Scientist: The target is an NADPH-dependent FMN reductase-like domain-containing protein from Eubacteriales.

Target sequence: MKFEFWMGEKMSLLIINTLEKNDPLAKEAIRNLSAQTSLYTIFHTMEMKIAPCIGCNACWLKTPGICAIKDDYEKILKACLQHDTTIIISDTSLGFINYKAKNIVDRMLPLATMYTHIINGQMRHIPRYEKKFQFGIVYSGVVDMKYMEQWLERFALNFNGVSIGAFPIEKCGEVSLCT

Starting minibinder sequence: NIMKELKKLMKGEATIEKLMELSVIIGEKANSEGFDLKGKFRIAANDDYMNAQARFKKNGKNYQVFVVADKQDDGSWEFEIAFDNEDFRKQVLN

Computed backbone of the complex, before any changes:
Amino acid sequence: MKFEFWMGEKMSLLIINTLEKNDPLAKEAIRNLSAQTSLYTIFHTMEMKIAPCIGCNACWLKTPGICAIKDDYEKILKACLQHDTTIIISDTSLGFINYKAKNIVDRMLPLATMYTHIINGQMRHIPRYEKKFQFGIVYSGVVDMKYMEQWLERFALNFNGVSIGAFPIEKCGEVSLCT
Amino acid sequence: NIMKELKKLMKGEATIEKLMELSVIIGEKANSEGFDLKGKFRIAANDDYMNAQARFKKNGKNYQVFVVADKQDDGSWEFEIAFDNEDFRKQVLN
């Protein structure tokens, strides 16, 4: 009996895993997400040296577009610019993403400028890059779904981006990564 | 038996061809146990991670299997076959 094989689409996907690399939930999320395209990159942030954002604003003022903290986050930031879609895998704390995932999000500040504009009735930062970004969250645990989706949508607007949503790990195989 | 054949391929360097061979072995066994393939196997791969997945149907219920190869820090490859259902896994792997 012969089986036919389909090779993935050209849409590029960055997967940022904030759980342990061998965590069964992380493995489940990664295999479901990576099955949707052949153009993916995976980072395991617990195996990388990534400091939290210190709020210095150097990436807006002193060295526009460049974080003052020099660590492995530079690889993640460059990858964000090189991929159509970025998905962050997180567990939850108090109904929201874990602190490791929050640190990843906070260190995306160089993708925005200090200047603001009104978009969708909201004051958001003007993006630094014209590249259109797609952002999503895949999570394990309990979330305030309305808050999570609204937060992600507002976050993406700062970077010329759109939210593709926040999804529990058991539903991430159902996510459409095309826009 | 099927596990022995699978384990023979689940070592050394991962290639798309190895994942296809593993997928065929799994798919033929699943067919023999009455699971019908839904559509095609999907393969996605980069230098560090490879994934082949398929969906099957039996008695109105859906089943999914993945063949994964993950490159470790030391350059070795770790292979895994993951099933979404334990009874499905047992029937396929015996």

Colleague: All structures and outcomes here are computed predictions, unverified by measurement.

Scientist: The first round is A45Q. In the binder's first strand, A45 only grazes the target's S38 and Y40. Is binding preserved in this variant?

Colleague: No, it's predicted to be reduced, so the starting design remains our template, the best so far. No reliable complex emerges, but glutamine may be too long for this spot.

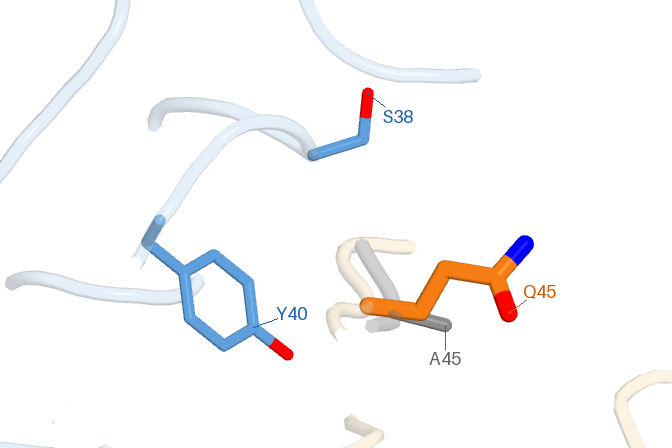
A45Q is overlaid on the template's pose near target S38 and Y40, with the old side chain gray, the new one orange and target residues blue. Only one of the repeated predictions is pictured each time, with dashes for its possible hydrogen bonds; the text follows the consensus of the predictions, so the two can differ.

Scientist: Binder A82, in strand 4, rests against target R31. How does binding shift, if at all, with A82G?

Colleague: It shifts downward in the prediction, and the binder's placement is uncertain. Glycine removes the methyl group that meets R31 and may also loosen the strand.

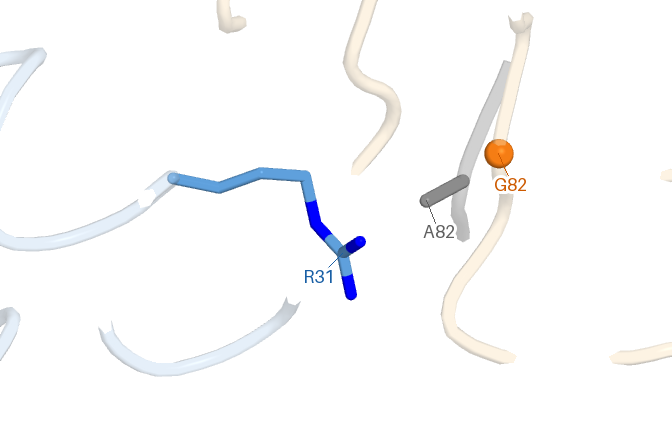
A82G is shown with target R31.

Scientist: Binder I16 in helix 2 touches target M7. I43 in strand 1 touches target F5 and M7 and pairs backbones with W6. N51 in strand 2 hydrogen-bonds to target S34 and the R31 backbone, and touches A35. How would you classify I16V+I43Y+N51E: enhancing, neutral or detrimental?

Colleague: Strongly detrimental to predicted affinity, with no dependable bound structure. Tyrosine could crowd the paired strands, and glutamate cannot donate hydrogen bonds as asparagine does, but no replacement can be blamed alone.

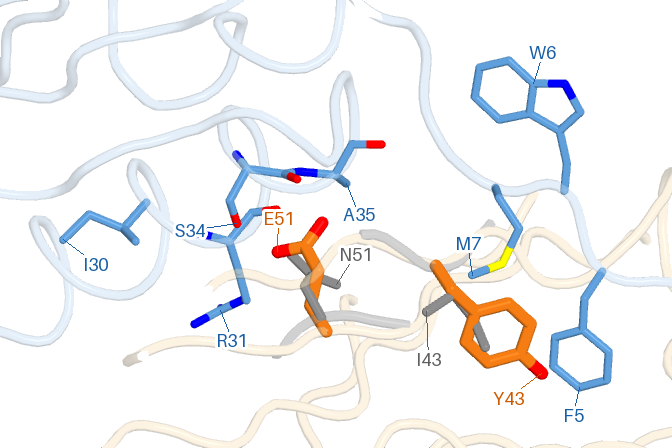
N51E and I43Y are overlaid on the template's pose near target F5, W6, M7, R31 and S34.

Scientist: D73, in a binder loop, sits near the like-charged target E47. What do you predict D73E does to target engagement?

Colleague: Probably no real change, so the template keeps D73. Glutamate also puts a negative charge near E47, presumably leaving any repulsion in place.

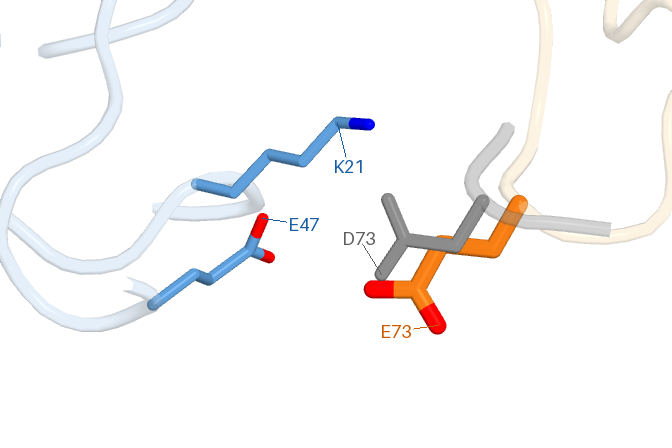
D73E is shown with target K21 and E47.

Scientist: Binder E28 in helix 2 contacts target F3. Y49 in strand 2 lies against target I30, S34, Y40 and I42, its backbone hydrogen-bonding to Y40. F66 in strand 3 covers target R31 and N32. Is E28K+Y49Q+F66S a worse binder than the template?

Colleague: Yes, it's expected to bind worse. Its contacts can't be assigned with confidence. Trading two aromatic rings for smaller polar groups plausibly costs packing against the target's helix, though the charge reversal could also matter.

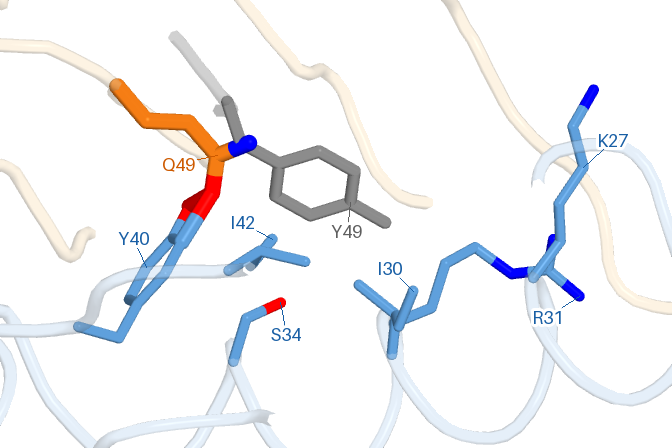
Y49Q is shown with target I30, S34, Y40 and I42.

Scientist: Binder V24 in helix 2 and F41 in strand 1 both touch target F3 and F5, and F41 pairs backbones with target E4 and W6. Binder F66 meets target R31 and N32. Does V24E+F41V+F66I preserve binding?

Colleague: No, modelled binding is reduced, and no clear docking arrangement appears. A charge beside the target's two phenylalanines may be costly, as may the smaller side chains at binder positions 41 and 66. This round doesn't separate those effects.

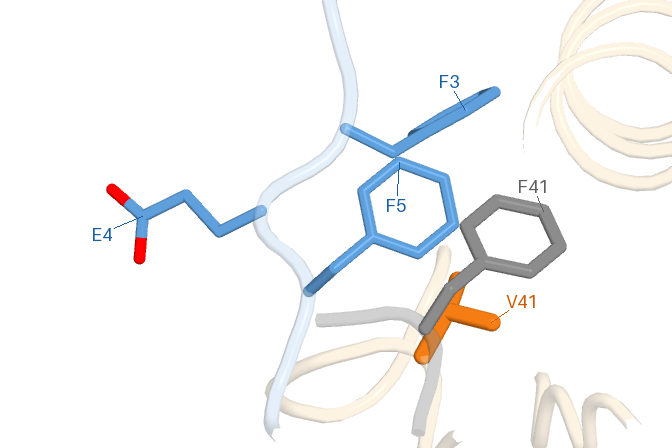
F41V is shown with target F3, E4 and F5.

Scientist: Binder E80, in strand 4, forms a salt bridge with target K27. Can you tell me whether binding shifts with E80S?

Colleague: The prediction shifts downward. The bound geometry is uncertain, but short, neutral serine cannot keep that salt bridge, which likely explains the loss.

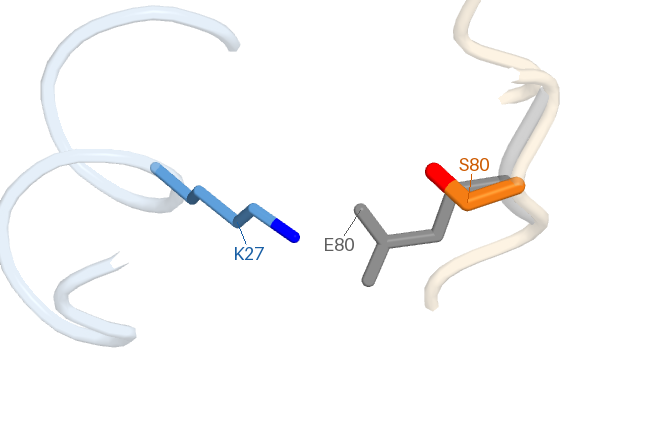
E80S is overlaid on the template's pose near target K27.

Scientist: Binder V24 touches target F3 and F5, N51 hydrogen-bonds to target R31 and S34, and K71 in strand 3 just brushes target K21. Is V24W+N51Y+K71W enhancing, neutral or detrimental?

Colleague: Highly detrimental, as computed, and the binder finds no convincing placement. Three bulky aromatics may be more than the interface can accommodate, though their separate shares are unknown.

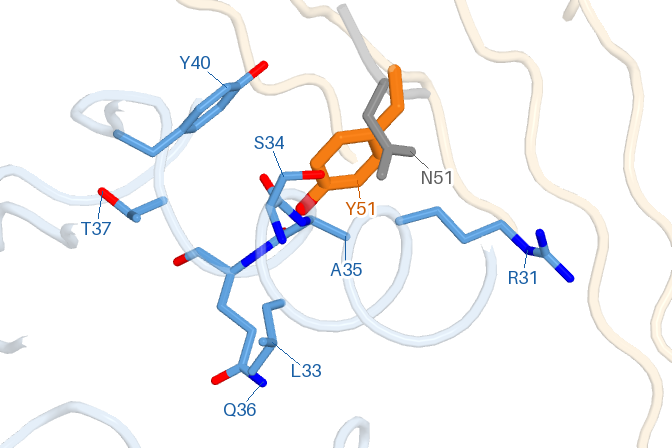
N51Y is overlaid on the template's pose near target R31, S34, A35 and Y40.

Scientist: Binder Q72, in strand 3, makes only glancing contact with target K21. What consequence do you predict for Q72R?

Colleague: Probably weaker engagement. There is no trustworthy complex to inspect. Arginine might repel K21, but so faint a contact explains little.

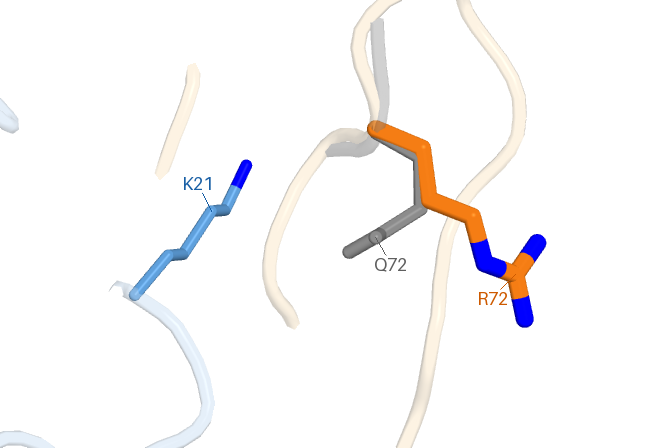
Q72R is overlaid on the template's pose near target K21.

Scientist: K40, in a binder loop, lies against target E4 and W6 and forms a salt bridge with E4. Is the binder worse than the template after K40I?

Colleague: Yes, it's predicted to bind far worse, with no well-defined position on the target. Isoleucine gives up the charge, and its branched shape may fit poorly where a flexible lysine lies along W6.

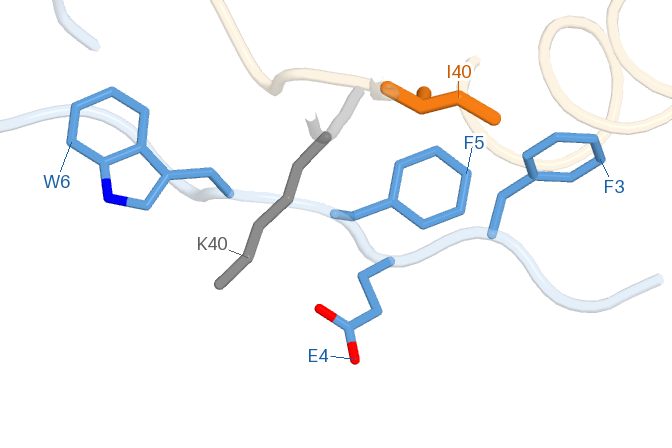
K40I is overlaid on the template's pose near target F3, E4, F5 and W6.

Scientist: Binder G27 in helix 2 skims target F3, Y49 nestles among target I30, S34, Y40 and I42, and F66 touches target R31 and N32. Is binding preserved with G27P+Y49W+F66L?

Colleague: No, predicted binding is greatly reduced, and the new contacts are unresolved. Proline could disrupt the binder's helix, tryptophan could overfill its site, and leucine offers less surface. Any of these might contribute.

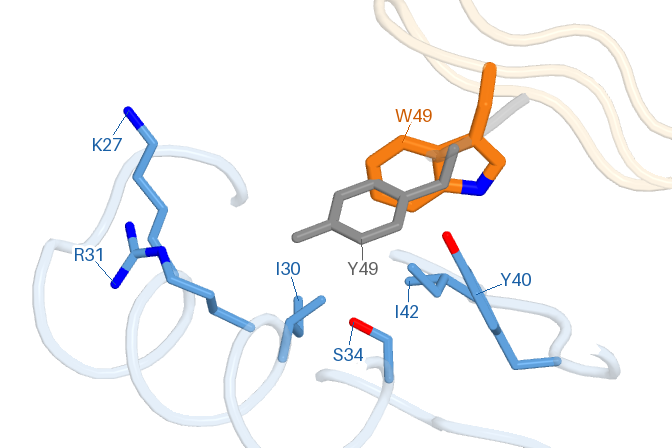
Y49W is shown with target I30, S34, Y40 and I42.

Scientist: Binder N51 hydrogen-bonds to target S34 and the R31 backbone, and touches A35. How does binding shift, if at all, with N51W alone?

Colleague: It shifts sharply downward in the model, which gives no credible complex. The site seems to need a small hydrogen-bonding side chain. That fits the large losses in the combinations containing N51E and N51Y.

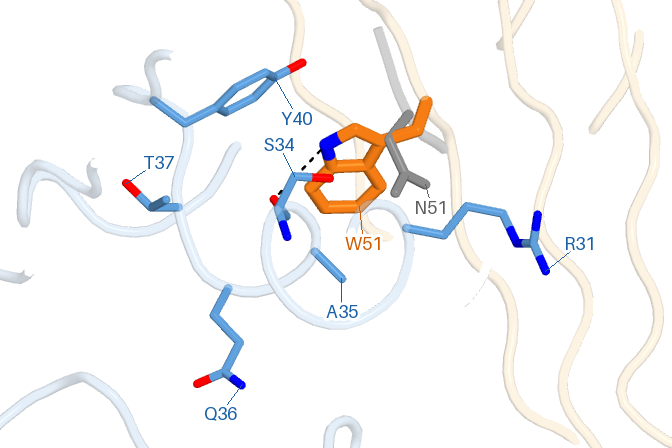
N51W is shown with target R31, S34, A35 and Y40.

Scientist: Binder M50, in strand 2, only grazes target Y40. Would you classify M50F as enhancing, neutral or detrimental?

Colleague: Enhancing, by prediction, so M50F enters the template. F50 still only grazes Y40, while binder I16 loses contact with target M7, and binder V68 with target R31. The contacts don't explain the gain, though phenylalanine might steady the binder's own sheet.

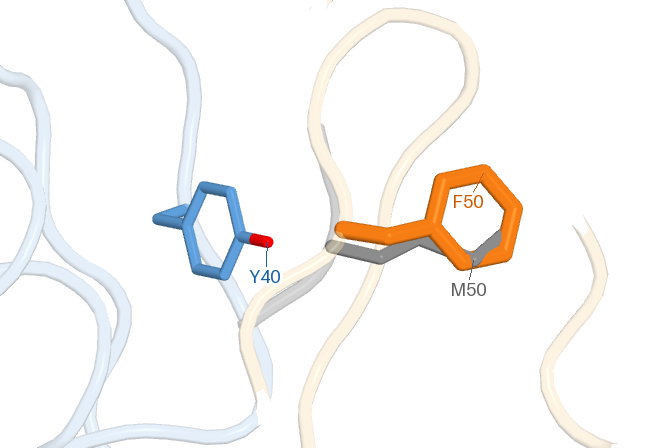
M50F is shown with target Y40.

Scientist: In this template, binder K40 touches target E4, F5 and W6, with the salt bridge to E4. What do you predict for engagement with K40A?

Colleague: Probably weaker engagement, so K40 stays. Alanine touches target K2 and F3 instead. The binder's helix 2 also changes partners: I16 gains target F5, M20 gains F3, S23 trades F5 for F3, V24 loses F5, and E28 loses F3. Together with K40I, this suggests that lysine helps hold the target's strand in position.

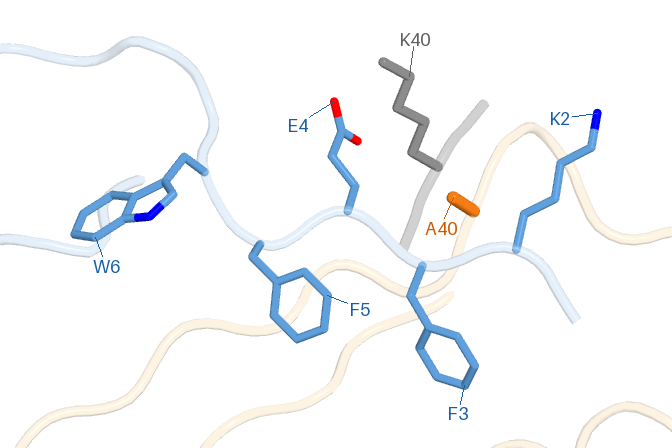
K40A is shown with target K2, F3, E4, F5 and W6.

Scientist: Binder K40 pairs with target E4, A44 in strand 1 touches target Y40 and hydrogen-bonds to it through its own backbone, and F50 brushes the same tyrosine. Is K40L+A44M+F50M worse than the template?

Colleague: Yes, it's expected to bind far worse, and its placement is unreliable. It removes the salt bridge, adds bulk beside target Y40 and undoes the favorable M50F, so several costs may add up.

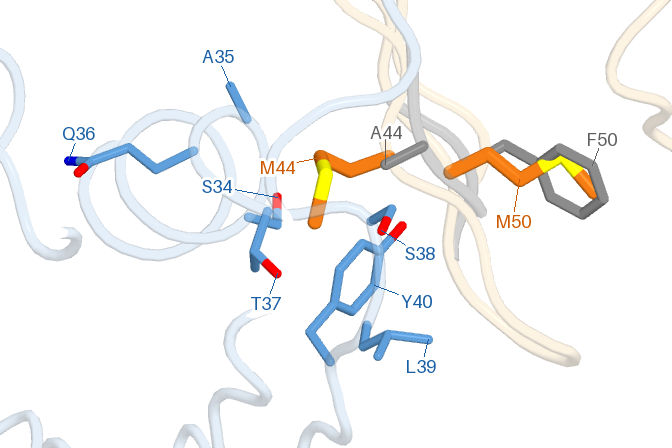
A44M and F50M are overlaid on the template's pose near target S34, S38, L39 and Y40.

Scientist: Binder F41 lies against target F3 and F5 and pairs backbones with E4 and W6. Is binding preserved in the F41H variant?

Colleague: Preserved and improved, in the prediction, and F41H joins the template. Histidine keeps the same packing partners and backbone hydrogen bonds, while binder N31 loses its packing against target F3. A smaller, more polar ring may suit the site, but the contacts give no clear reason.

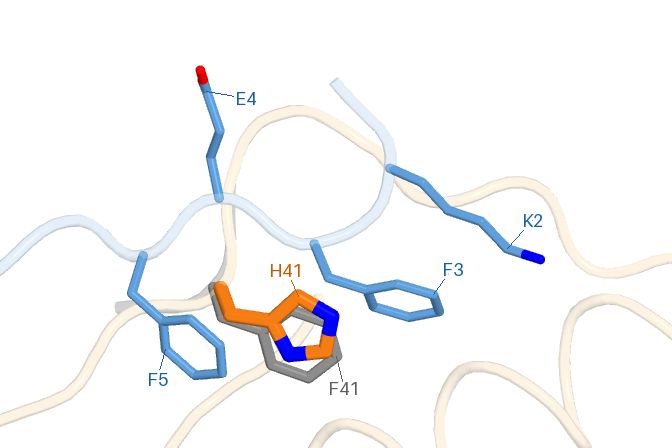
F41H is shown with target K2, F3, E4 and F5.

Scientist: In the binder's helix 2, M20 touches target F5 and N31 now hardly reaches target F3. Binder D73 still sits near target E47. Does binding shift with M20K+N31G+D73K?

Colleague: Computed binding shifts upward, and all three replacements are carried forward. K20 still lies against target F5, G31 has no persistent target contact, and K73 rests on target E47. Binder V68 also regains target R31. Relief of charge repulsion is plausible and fits the unchanged outcome of D73E, but D73K is not tested alone.

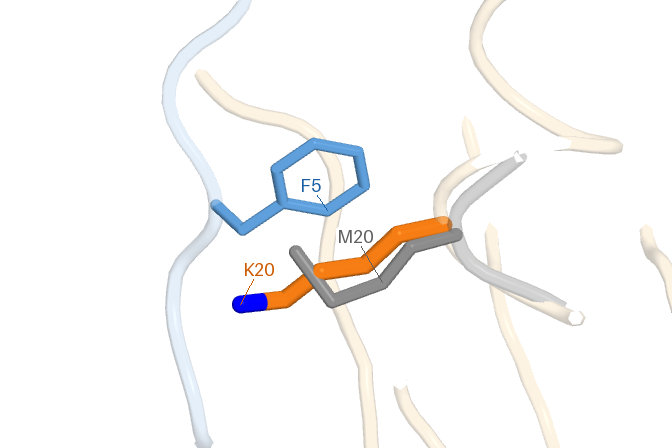
M20K is shown with target F5.

Scientist: Binder R42 in strand 1 touches target W6, Y49 contacts target I30, S34, Y40 and I42, and Q53 in strand 2 meets target A35. Is R42Q+Y49F+Q53V enhancing, neutral or detrimental?

Colleague: Strongly detrimental to predicted affinity, so the template stands. No bound arrangement is dependable. Losing arginine's reach along W6, the tyrosine hydroxyl or glutamine's fit against A35 could each matter.

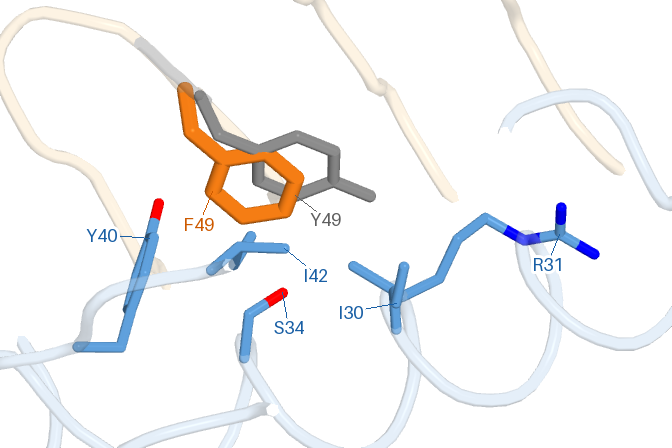
Y49F is overlaid on the template's pose near target I30, R31, S34, Y40 and I42.

Scientist: Which design ranks best overall?

Colleague: The one carrying M20K+N31G+F41H+M50F+D73K. It is predicted to bind far better than the start, with a confidently modelled interface.

Its sequence: NIMKELKKLMKGEATIEKLKELSVIIGEKAGSEGFDLKGKHRIAANDDYFNAQARFKKNGKNYQVFVVADKQKDGSWEFEIAFDNEDFRKQVLN

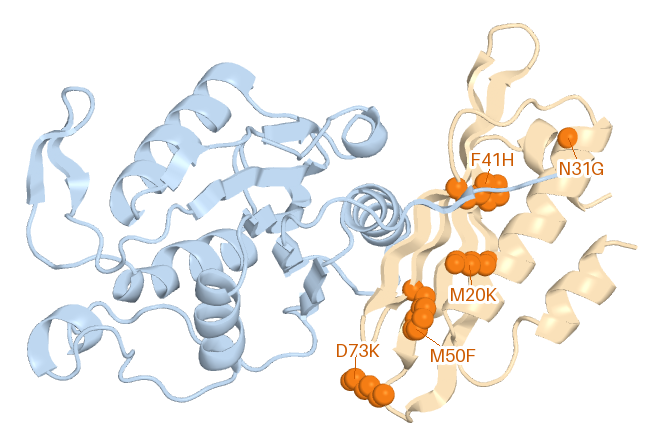
The whole final complex shows the target in pale blue and the binder in pale orange, with side chains that differ from the start as orange spheres.

Scientist: What does this target want from a binder?

Colleague: The predictions favor a strand that pairs with the backbone of target E4 and W6 through binder positions 41 and 43. Histidine outranks phenylalanine at 41, and lysine at 40 supplies the salt bridge to E4. Binder K20, S23, V24, E28, L37, H41 and I43 surround target F3 and F5, while binder R42 lies along W6.

Against the target's helix, they favor a small hydrogen-bonding asparagine at binder position 51, alanine over glycine at 82, and an acid at 80 facing target K27. The aromatic Y49 and F66 also pack there, though they are only varied in combinations. Phenylalanine is preferred over methionine at 50, and lysine at 73, facing target E47, belongs to a favorable combination.

The predictions argue against removing the charge at binder position 40 or 80, adding bulk at 45 or 51, or placing arginine at 72. Proline in helix 2 is also suspect, on less direct evidence.